User: The target is a zinc finger CGNR domain-containing protein from Methylophaga: MYSGYMNEIKQKYEFVGNNLGVDFINTEVNVKGELVDLLPTESDVMAWLEQANIDVDLARGIDVGKLLAFRDKARQILTQIIEKQSIENDAIATLNNYLQNYKMHYQLEQLSEGYQLINQNVCHSTADIIGLLAYELANMLASDQRTYLKRCLNPDCVLMFVDNSRSHKRRWCSMDTCGNRAKVSKHYRKVKS

The starting minibinder, 63 residues long, is: NRQIRRVLRKMARLIRRFIYRLRNIRDDDDDDDESREIRYGAYAYYKRRFRRLLRRLIYLLRQ

Predicted starting complex, target first:
């Protein structure tokens, strides 16, 4: 079931997506050709939420199965968006259903130099957590960021990210894993020839 | 103040995540456009989130 990732995974959740909803989808990773779930237990989910700066106040704990079903559906939706460069009506309806269960509380606050709109939400249920993550995705999809949503070019990698770079030509989820692998391969072919 | 402490914890966590991400993006100063682009995207993202928290902190401290 879970490989040898247990302790390292909790310390190395990859926040490379530049969007909290994308970061959540990236908690399922490819290890040697198999998808590995980094959030197999409620304890793992709670650790990820803390790392993500998502405030929770849960009376009944987390329905992990429901959360992971959302992750799977969201991944399917974003994969289609990357491939088709458009959002299907059923994907819009699915996201809207998730958003219905999230009640956002905003405050306009005065700062020393201007004003800030602040979201004061604390998640009280699994539905709130799903709704918050769905909101993060929907906000990205409703903006120019949608056109820079990408999947890592390494065919063995499933990670996604929003390319916030100046050129919008980012190819890899990180240089330490996928980018450097491509460089090593290119160098080896050069030496052989 | 509980709200101040909560914001400070979030800021510290953001800084730790950013530093950790930078350690995993190895960089030769001038030779690797890919590392520069990934680092710029990370900087832009974390800067925006950190600035939001900093503004929240300043507001709370003025109360």
């Amino acid at each position: 079931m879970y490989s040898g990732y247990m302790n390292e995974i909790k310390q190395k959740y990859e926040f490379v997506g530049n969007n909290l909803g994308v970061d959540f989808i990236n908690t399922e990773v490819n290890v040697k050709g198999e998808l590995v779930d980094l959030l197999p237990t409620e304890s793992d989910v709670m650790a990820w939420l803390e790392q993500a700066n998502i405030d929770v106040d849960l009376a009944r704990g987390i329905d992990v199965g429901k959360l992971l079903a959302f992750r799977d559906k969201a991944r399917q939706i974003l994969t289609q968006i990357i491939e088709k460069q458009s959002i299907e009506n059923d994907a819009i309806a699915t996201l809207n259903n998730y958003l219905q269960n999230y009640k956002m509380h905003y405050q306009l606050e005065q700062l020393s130099e201007g004003y800030q709109l602040i979201n004061q939400n604390v998640c009280h249920s699994t539905a709130d957590i799903i709704g918050l993550l769905a909101y993060e995705l929907a906000n990205m999809l409703a903006s120019d960021q949608r056109t820079y949503l990408k999947r890592c070019l390494n065919p063995d990698c499933v990670l996604m990210f929003v390319d916030n770079s100046r050129s919008h030509k980012r190819r890899w989820c990180s240089m330490d894993t996928c980018g450097n692998r491509a460089k090593v391969s290119k160098h080896y072919r050069k030496v052989k020839s | 103040n509980r709200q101040i402490r909560r914001v400070l914890r979030k800021m510290a966590r953001l800084i730790r995540r950013f530093i950790y991400r930078l350690r995993n993006i190895r960089d030769d100063d001038d030779d690797d456009d890919e590392s520069r682009e990934i680092r710029y995207g990370a900087y832009a993202y974390y800067k925006r989130r950190f600035r939001r928290l900093l503004r929240r902190l300043i507001y709370l401290l003025r109360q």

Where do they meet?

Expert: The binder's first helix lies along the target's Phe15 to Asn18 and Glu50 to Asp55. Its second helix reaches the target's Asn18, Asn19 and a long loop around Ser165 to Met175. All structures and binding effects here are computed, and none has been checked by experiment.

User: In the binder's second helix, Ala42 grazes the target's Asn18, and Arg49 its Leu20 and Glu136. Is predicted binding lower or higher with proline in place of Ala42 and alanine in place of Arg49?

Expert: Lower, and the variant has no reliable docked position. Proline may disrupt the helix, though the two substitutions cannot be judged separately. The starting design remains the parent, the best so far, on which each variant is built.

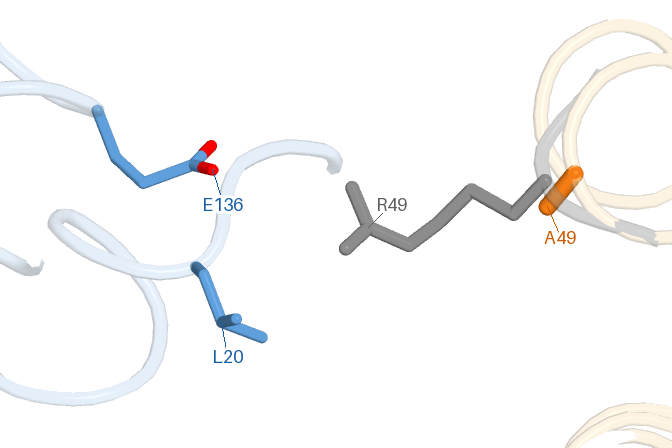
Alanine in place of Arg49, overlaid on the parent's pose near the target's Leu20 and Glu136, with the old side chain gray, the new one orange and target residues blue. Dashes in these pictures mark polar contacts in a single prediction; the discussion ignores those that don't recur across predictions.

User: Ile58, further along that helix, makes no lasting contact with the target. Would leucine in its place be a predicted gain or loss?

Expert: Neither one. Leucine also stays off the target, which probably explains the indifference. The binder's Glu37 gains a salt bridge to the target's Arg166, but the parent stays.

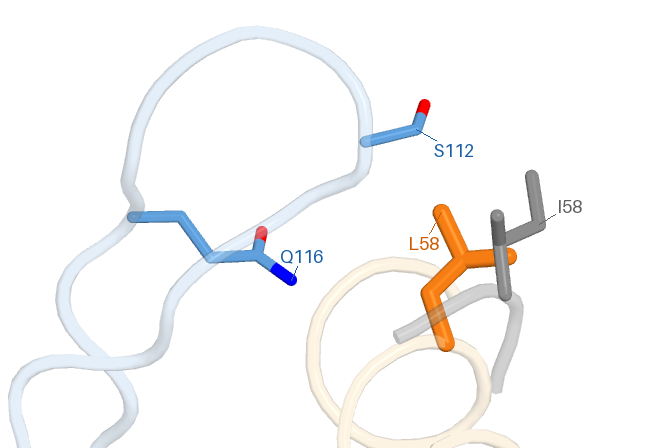
Leucine in place of Ile58, near the target's Ser112 and Gln116.

User: The binder's Arg17, in the first helix, rests on the target's Phe15. Its Glu34, in the second, lies against the target's Arg171, Trp172 and Met175 and pairs with that arginine's charge. Would you expect tyrosine in place of Arg17 and leucine in place of Glu34 to loosen the hold?

Expert: Yes, it is predicted to loosen, and the placement becomes uncertain. Leucine cannot form the salt bridge, a plausible cost, but tyrosine may contribute too. Neither is kept.

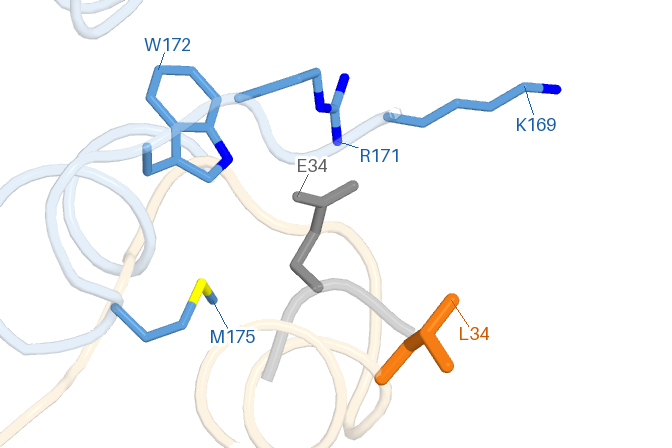
Leucine in place of Glu34, overlaid on the parent's pose by the target's Arg171, Trp172 and Met175.

User: The binder's Tyr40, in the second helix, leans on the target's Ser165 and Arg166. Is the interaction likely to be reinforced by histidine in its place?

Expert: No, likely left as is. Histidine touches only Ser165, and the binder's Tyr46 loses its hydrogen bond to the target's Phe15 backbone. Neither lost contact seems essential, and the parent is unchanged.

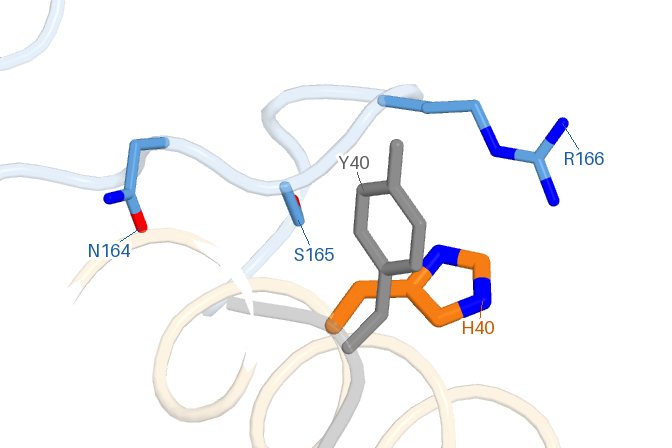
Histidine in place of Tyr40, beside the target's Ser165 and Arg166.

User: In the same helix, Ile38 sits against the target's Arg170 and Met175, while Gly41 brushes its Asn18, Asn164 and Ser165. Imagine valine in place of Ile38 and alanine in place of Gly41. How would affinity compare?

Expert: Predicted affinity is lower than the parent's, with no dependable binding arrangement. Valine may fit less well, or alanine's methyl group may crowd the target. Both are dropped.

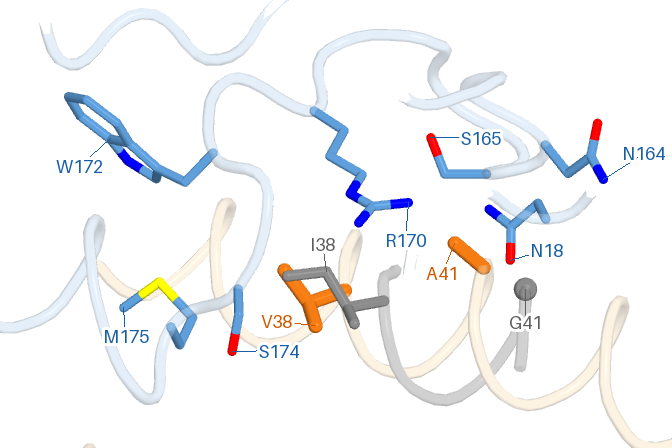
Valine in place of Ile38 and alanine in place of Gly41, near the target's Asn18, Asn164, Arg170 and Met175.

User: The binder's Arg21, in the first helix, touches the target's Val16, hydrogen-bonds to its Asn18 and Phe15 backbone, and sits near its like-charged Arg170. Glu34 pairs with the target's Arg171. Is modelled binding lower or higher with threonine in place of Arg21 and lysine in place of Glu34?

Expert: Lower, without a trustworthy pose, so neither is kept. Threonine is probably too short for those hydrogen bonds, and lysine brings positive charge to a positive loop. Either could be responsible.

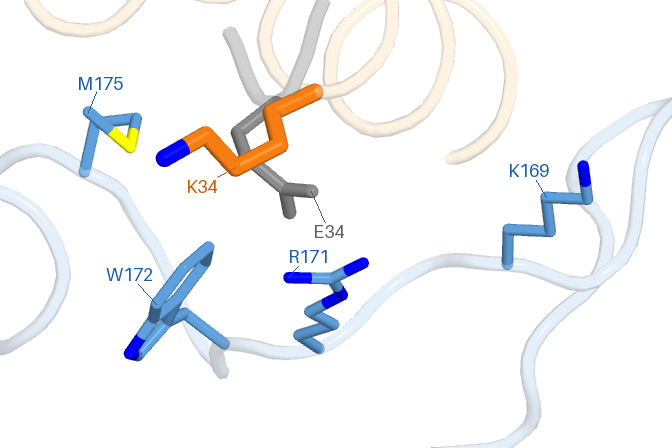
Lysine in place of Glu34, near the target's Lys169, Arg171 and Trp172.

User: Would asparagine in place of Ile38, the residue against the target's Arg170 and Met175, be a gain or a loss?

Expert: A predicted gain, and this variant becomes the parent. Asparagine stays against Arg170 but leaves Met175, and the binder's Glu37 loses a hydrogen bond to the target's Ser167. These contacts do not explain the gain, though a small polar amide may suit the charged surroundings.

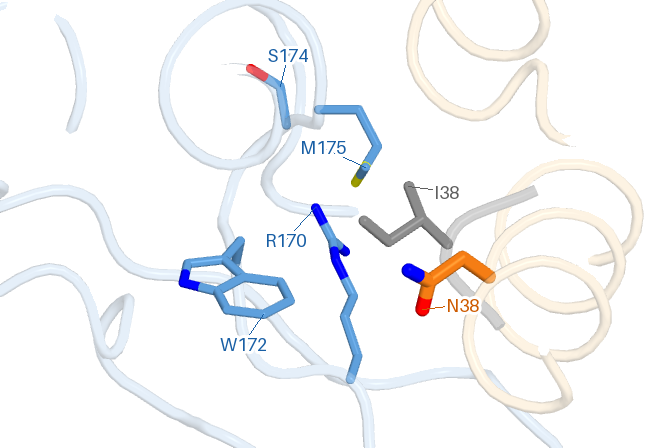
Asparagine in place of Ile38, beside the target's Arg170 and Met175.

User: Gly41 only skims the target's Asn18, Asn164 and Ser165. Would you expect glutamine in its place to loosen the binder's hold?

Expert: Yes, the predicted hold is far looser, and no convincing pose emerges. The helix probably passes too close to the target here to admit a side chain, which would also fit the earlier alanine variant. Glycine stays.

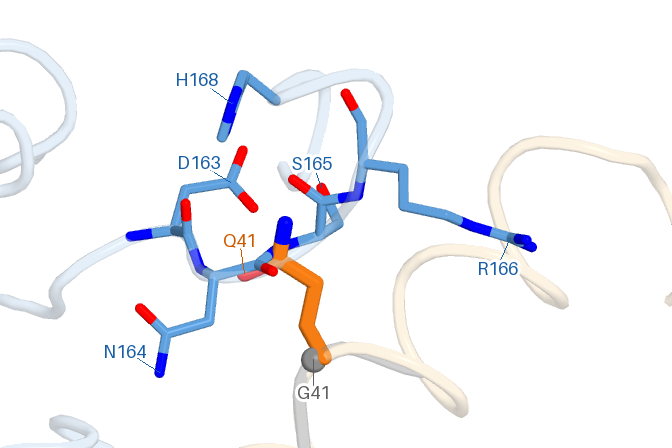
Glutamine in place of Gly41, overlaid on the parent's pose near the target's Asn164 and Ser165.

User: In this parent, Arg17 touches the target's Phe15 and hydrogen-bonds to its Tyr13 backbone, while Ala44, in the second helix, has no regular partner. Is the interaction likely to be reinforced by glutamine in place of Arg17 and lysine in place of Ala44?

Expert: Yes, likely reinforced, and both pass into the new parent. Glutamine keeps the Phe15 contact and bonds to the target's Gln51 backbone instead. Lysine just reaches the target's Asn164, and the binder's Tyr45 gains a hydrogen bond to the target's Asp23. The added polar contacts may help, but neither substitution can take sole credit.

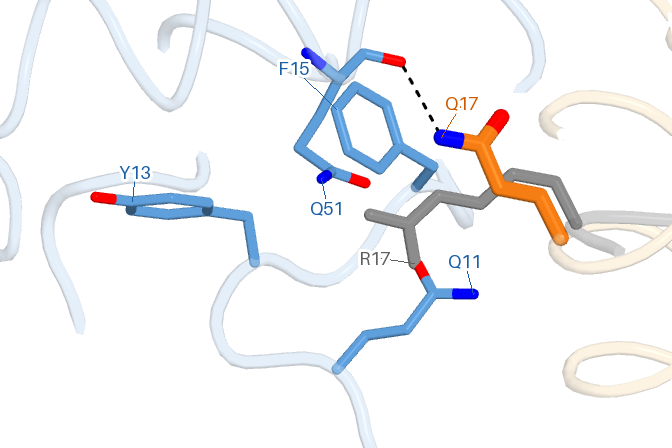
Glutamine in place of Arg17, among the target's Tyr13, Phe15 and Gln51.

User: The binder's Tyr46, in the second helix, hydrogen-bonds to the target's Phe15 backbone. Imagine a version differing only by glutamine in its place. How would affinity compare?

Expert: Computed affinity is far lower, so tyrosine stays. Glutamine keeps the bond, yet the binder shifts. Its Lys10 and Arg13 lose hydrogen bonds to the target's Asn53 and Glu50, while its Arg16 and Arg21 form salt bridges with the target's Glu8 and Glu14. The ring's bulk, more than the bond, may keep the binder seated.

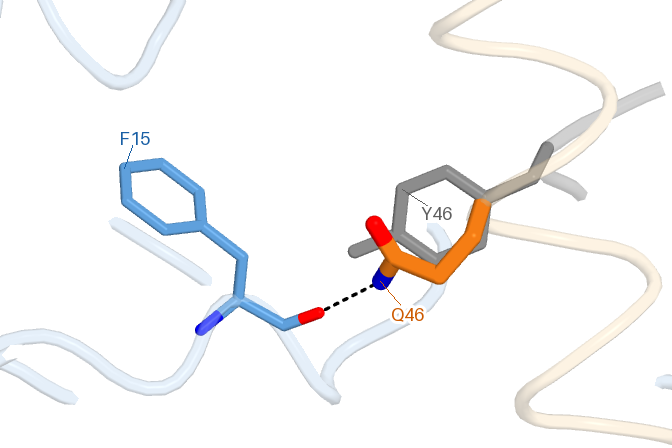
Glutamine in place of Tyr46, next to the target's Phe15.

User: Gly41 lies by the target's Asn18, Asn164 and Ser165, and the binder's Leu53, further down the helix, grazes the target's Asn53. Is predicted binding lower or higher with histidine in place of each?

Expert: Far lower, with no well-defined placement, and both are discarded. Crowding at position 41 would again fit, although the substitution at 53 may add to the loss.

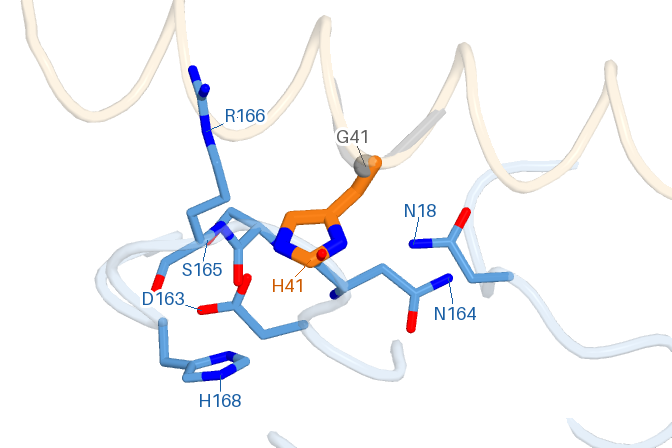
Histidine in place of Gly41, overlaid on the parent's pose near the target's Asn18, Asn164 and Ser165.

User: Tyr40 now rests on the target's Arg166, and Tyr46 bonds to its Phe15 backbone. Would glutamate in place of Tyr40 and methionine in place of Tyr46 be a gain or a loss?

Expert: A large predicted loss, and the docking is unreliable, so the parent stands. Losing the ring at 46 is a reasonable suspect, given the glutamine result there. Glutamate's own effect cannot be read from this pair.

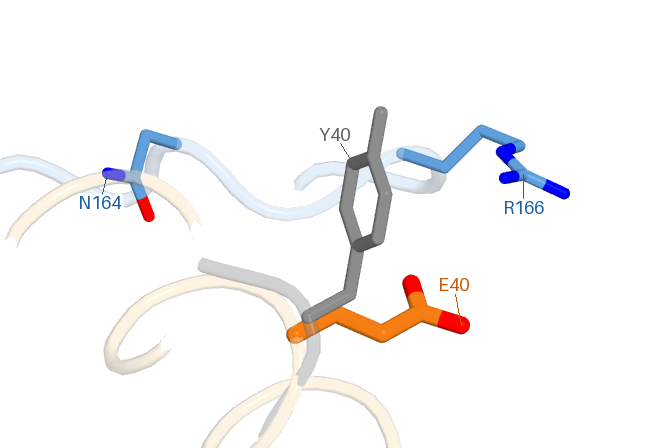
Glutamate in place of Tyr40, near the target's Asn164 and Arg166.

User: The binder's Arg6, in the first helix, now only brushes the target's Asp55, and Asn38 sits against its Arg170. Would you expect alanine in place of Arg6 and arginine in place of Asn38 to loosen the hold?

Expert: Yes, greatly, in the prediction. Alanine has no stable contact, and the new arginine lies on the target's Met175 instead of Arg170. Repulsion from Arg170 is plausible, as is lost attraction to Asp55. Neither substitution is kept.

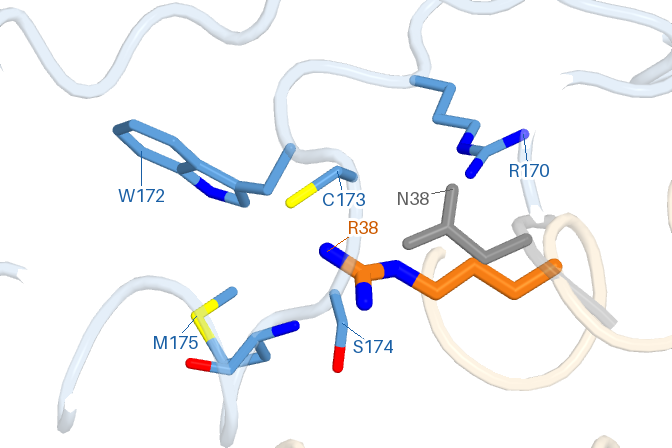
Arginine in place of Asn38, near the target's Arg170 and Met175.

User: Gln17 touches the target's Phe15 and bonds to its Gln51 backbone. Is the interaction likely to be reinforced by serine in its place?

Expert: No, likely much the same, and glutamine stays. Serine merely grazes the target's Gln11, and the binder's Tyr45 and Tyr46 lose their hydrogen bonds to the target's Asp23 and Phe15. Those bonds and glutamine's own contacts therefore appear dispensable.

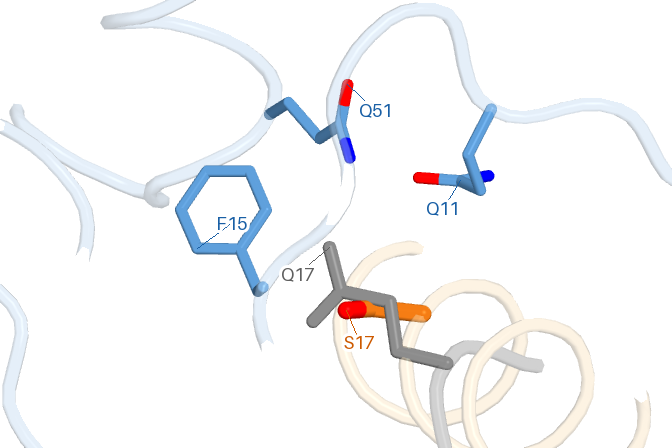
Serine in place of Gln17, near the target's Gln11, Phe15 and Gln51.

User: The binder's Glu37, in the second helix, lies on the target's Arg166 and Ser167, bonds to their backbones and forms a salt bridge with Arg166, which Tyr40 also touches. Imagine aspartate in place of Glu37 and glutamate in place of Tyr40. How would affinity compare?

Expert: Predicted affinity is far higher, making this the parent. Despite the target's like-charged Asp163 nearby, aspartate nestles into the loop, hydrogen-bonding to Ser165, Ser167 and the backbones of His168 and Lys169. Glutamate takes over the Arg166 salt bridge and bonds to its backbone.

The binder's Asn38 gains a hydrogen bond to the target's Arg170, and Asp33 meets the target's Lys169, while Glu34 loses a bond to the target's Arg171 backbone but gains contact with Trp172. The two acids seem to share the work, so neither gets the credit alone. Their success does make methionine the likelier culprit in the earlier Glu40 variant.

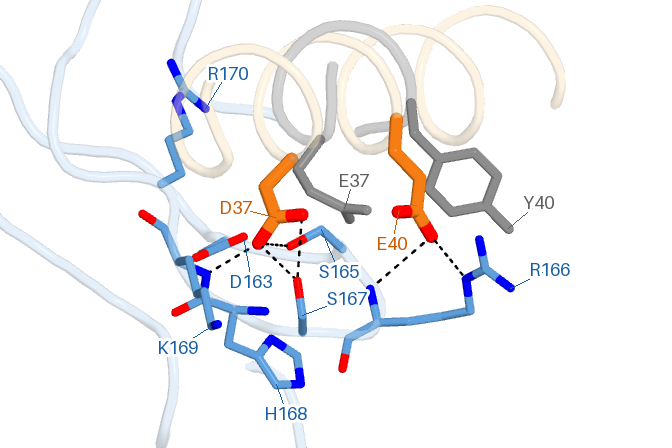
Aspartate in place of Glu37 and glutamate in place of Tyr40, against the target's loop from Ser165 to Arg170.

User: Asp27, in the loop between the binder's helices, touches the target's Met175 and forms a salt bridge with its Lys183. Is computed binding lower or higher with isoleucine in its place?

Expert: Neither; essentially the same. Isoleucine keeps the Met175 contact without the salt bridge, and Glu34 regains its bond to the target's Arg171 backbone. The bridge may be worth little, or the changes may offset each other. Aspartate stays.

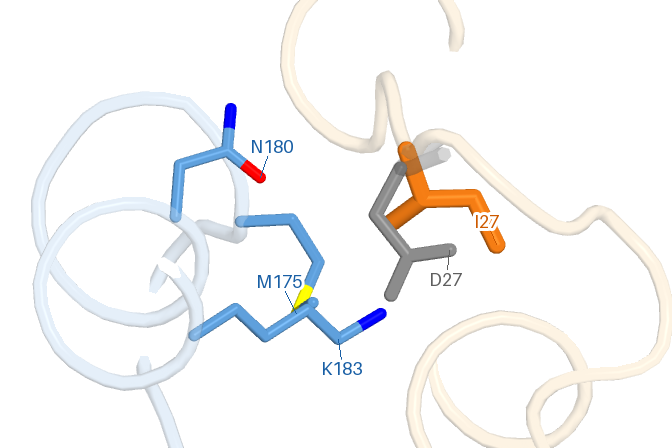
Isoleucine in place of Asp27, near the target's Met175 and Lys183.

User: Which design is best overall?

Expert: The one carrying Gln17, Asp37, Asn38, Glu40 and Lys44, predicted to bind far better than the start, with a confidently modelled interface: NRQIRRVLRKMARLIRQFIYRLRNIRDDDDDDDESRDNREGAYKYYKRRFRRLLRRLIYLLRQ

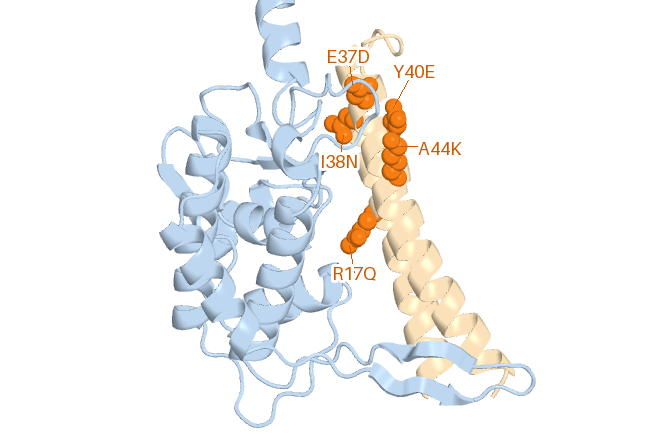
The final complex, with the target pale blue, the binder pale orange and side chains that differ from the start as orange spheres.

User: What does this target want from a binder?

Expert: The predictions favor acidic and small polar side chains facing the target's positive loop, Ser165 to Arg171. That means a short aspartate at binder position 37 together with glutamate at 40, asparagine at 38, and probably glutamate at 34. They also favor glycine at 41, where space seems tight, and tyrosine at 46.

In the modelled first helix, Lys10 and Arg13 supply positive charge to the target's Asp55 and Glu50, and Arg21 bonds to its Asn18, though none is varied alone. Binder positions 17, 27 and 58 tolerate at least some change.

The predictions argue against side chains at 41 and against removing the ring at 46. Less firmly, since the evidence comes from paired substitutions, they discourage positive charge at 34 or 38 and proline within the second helix.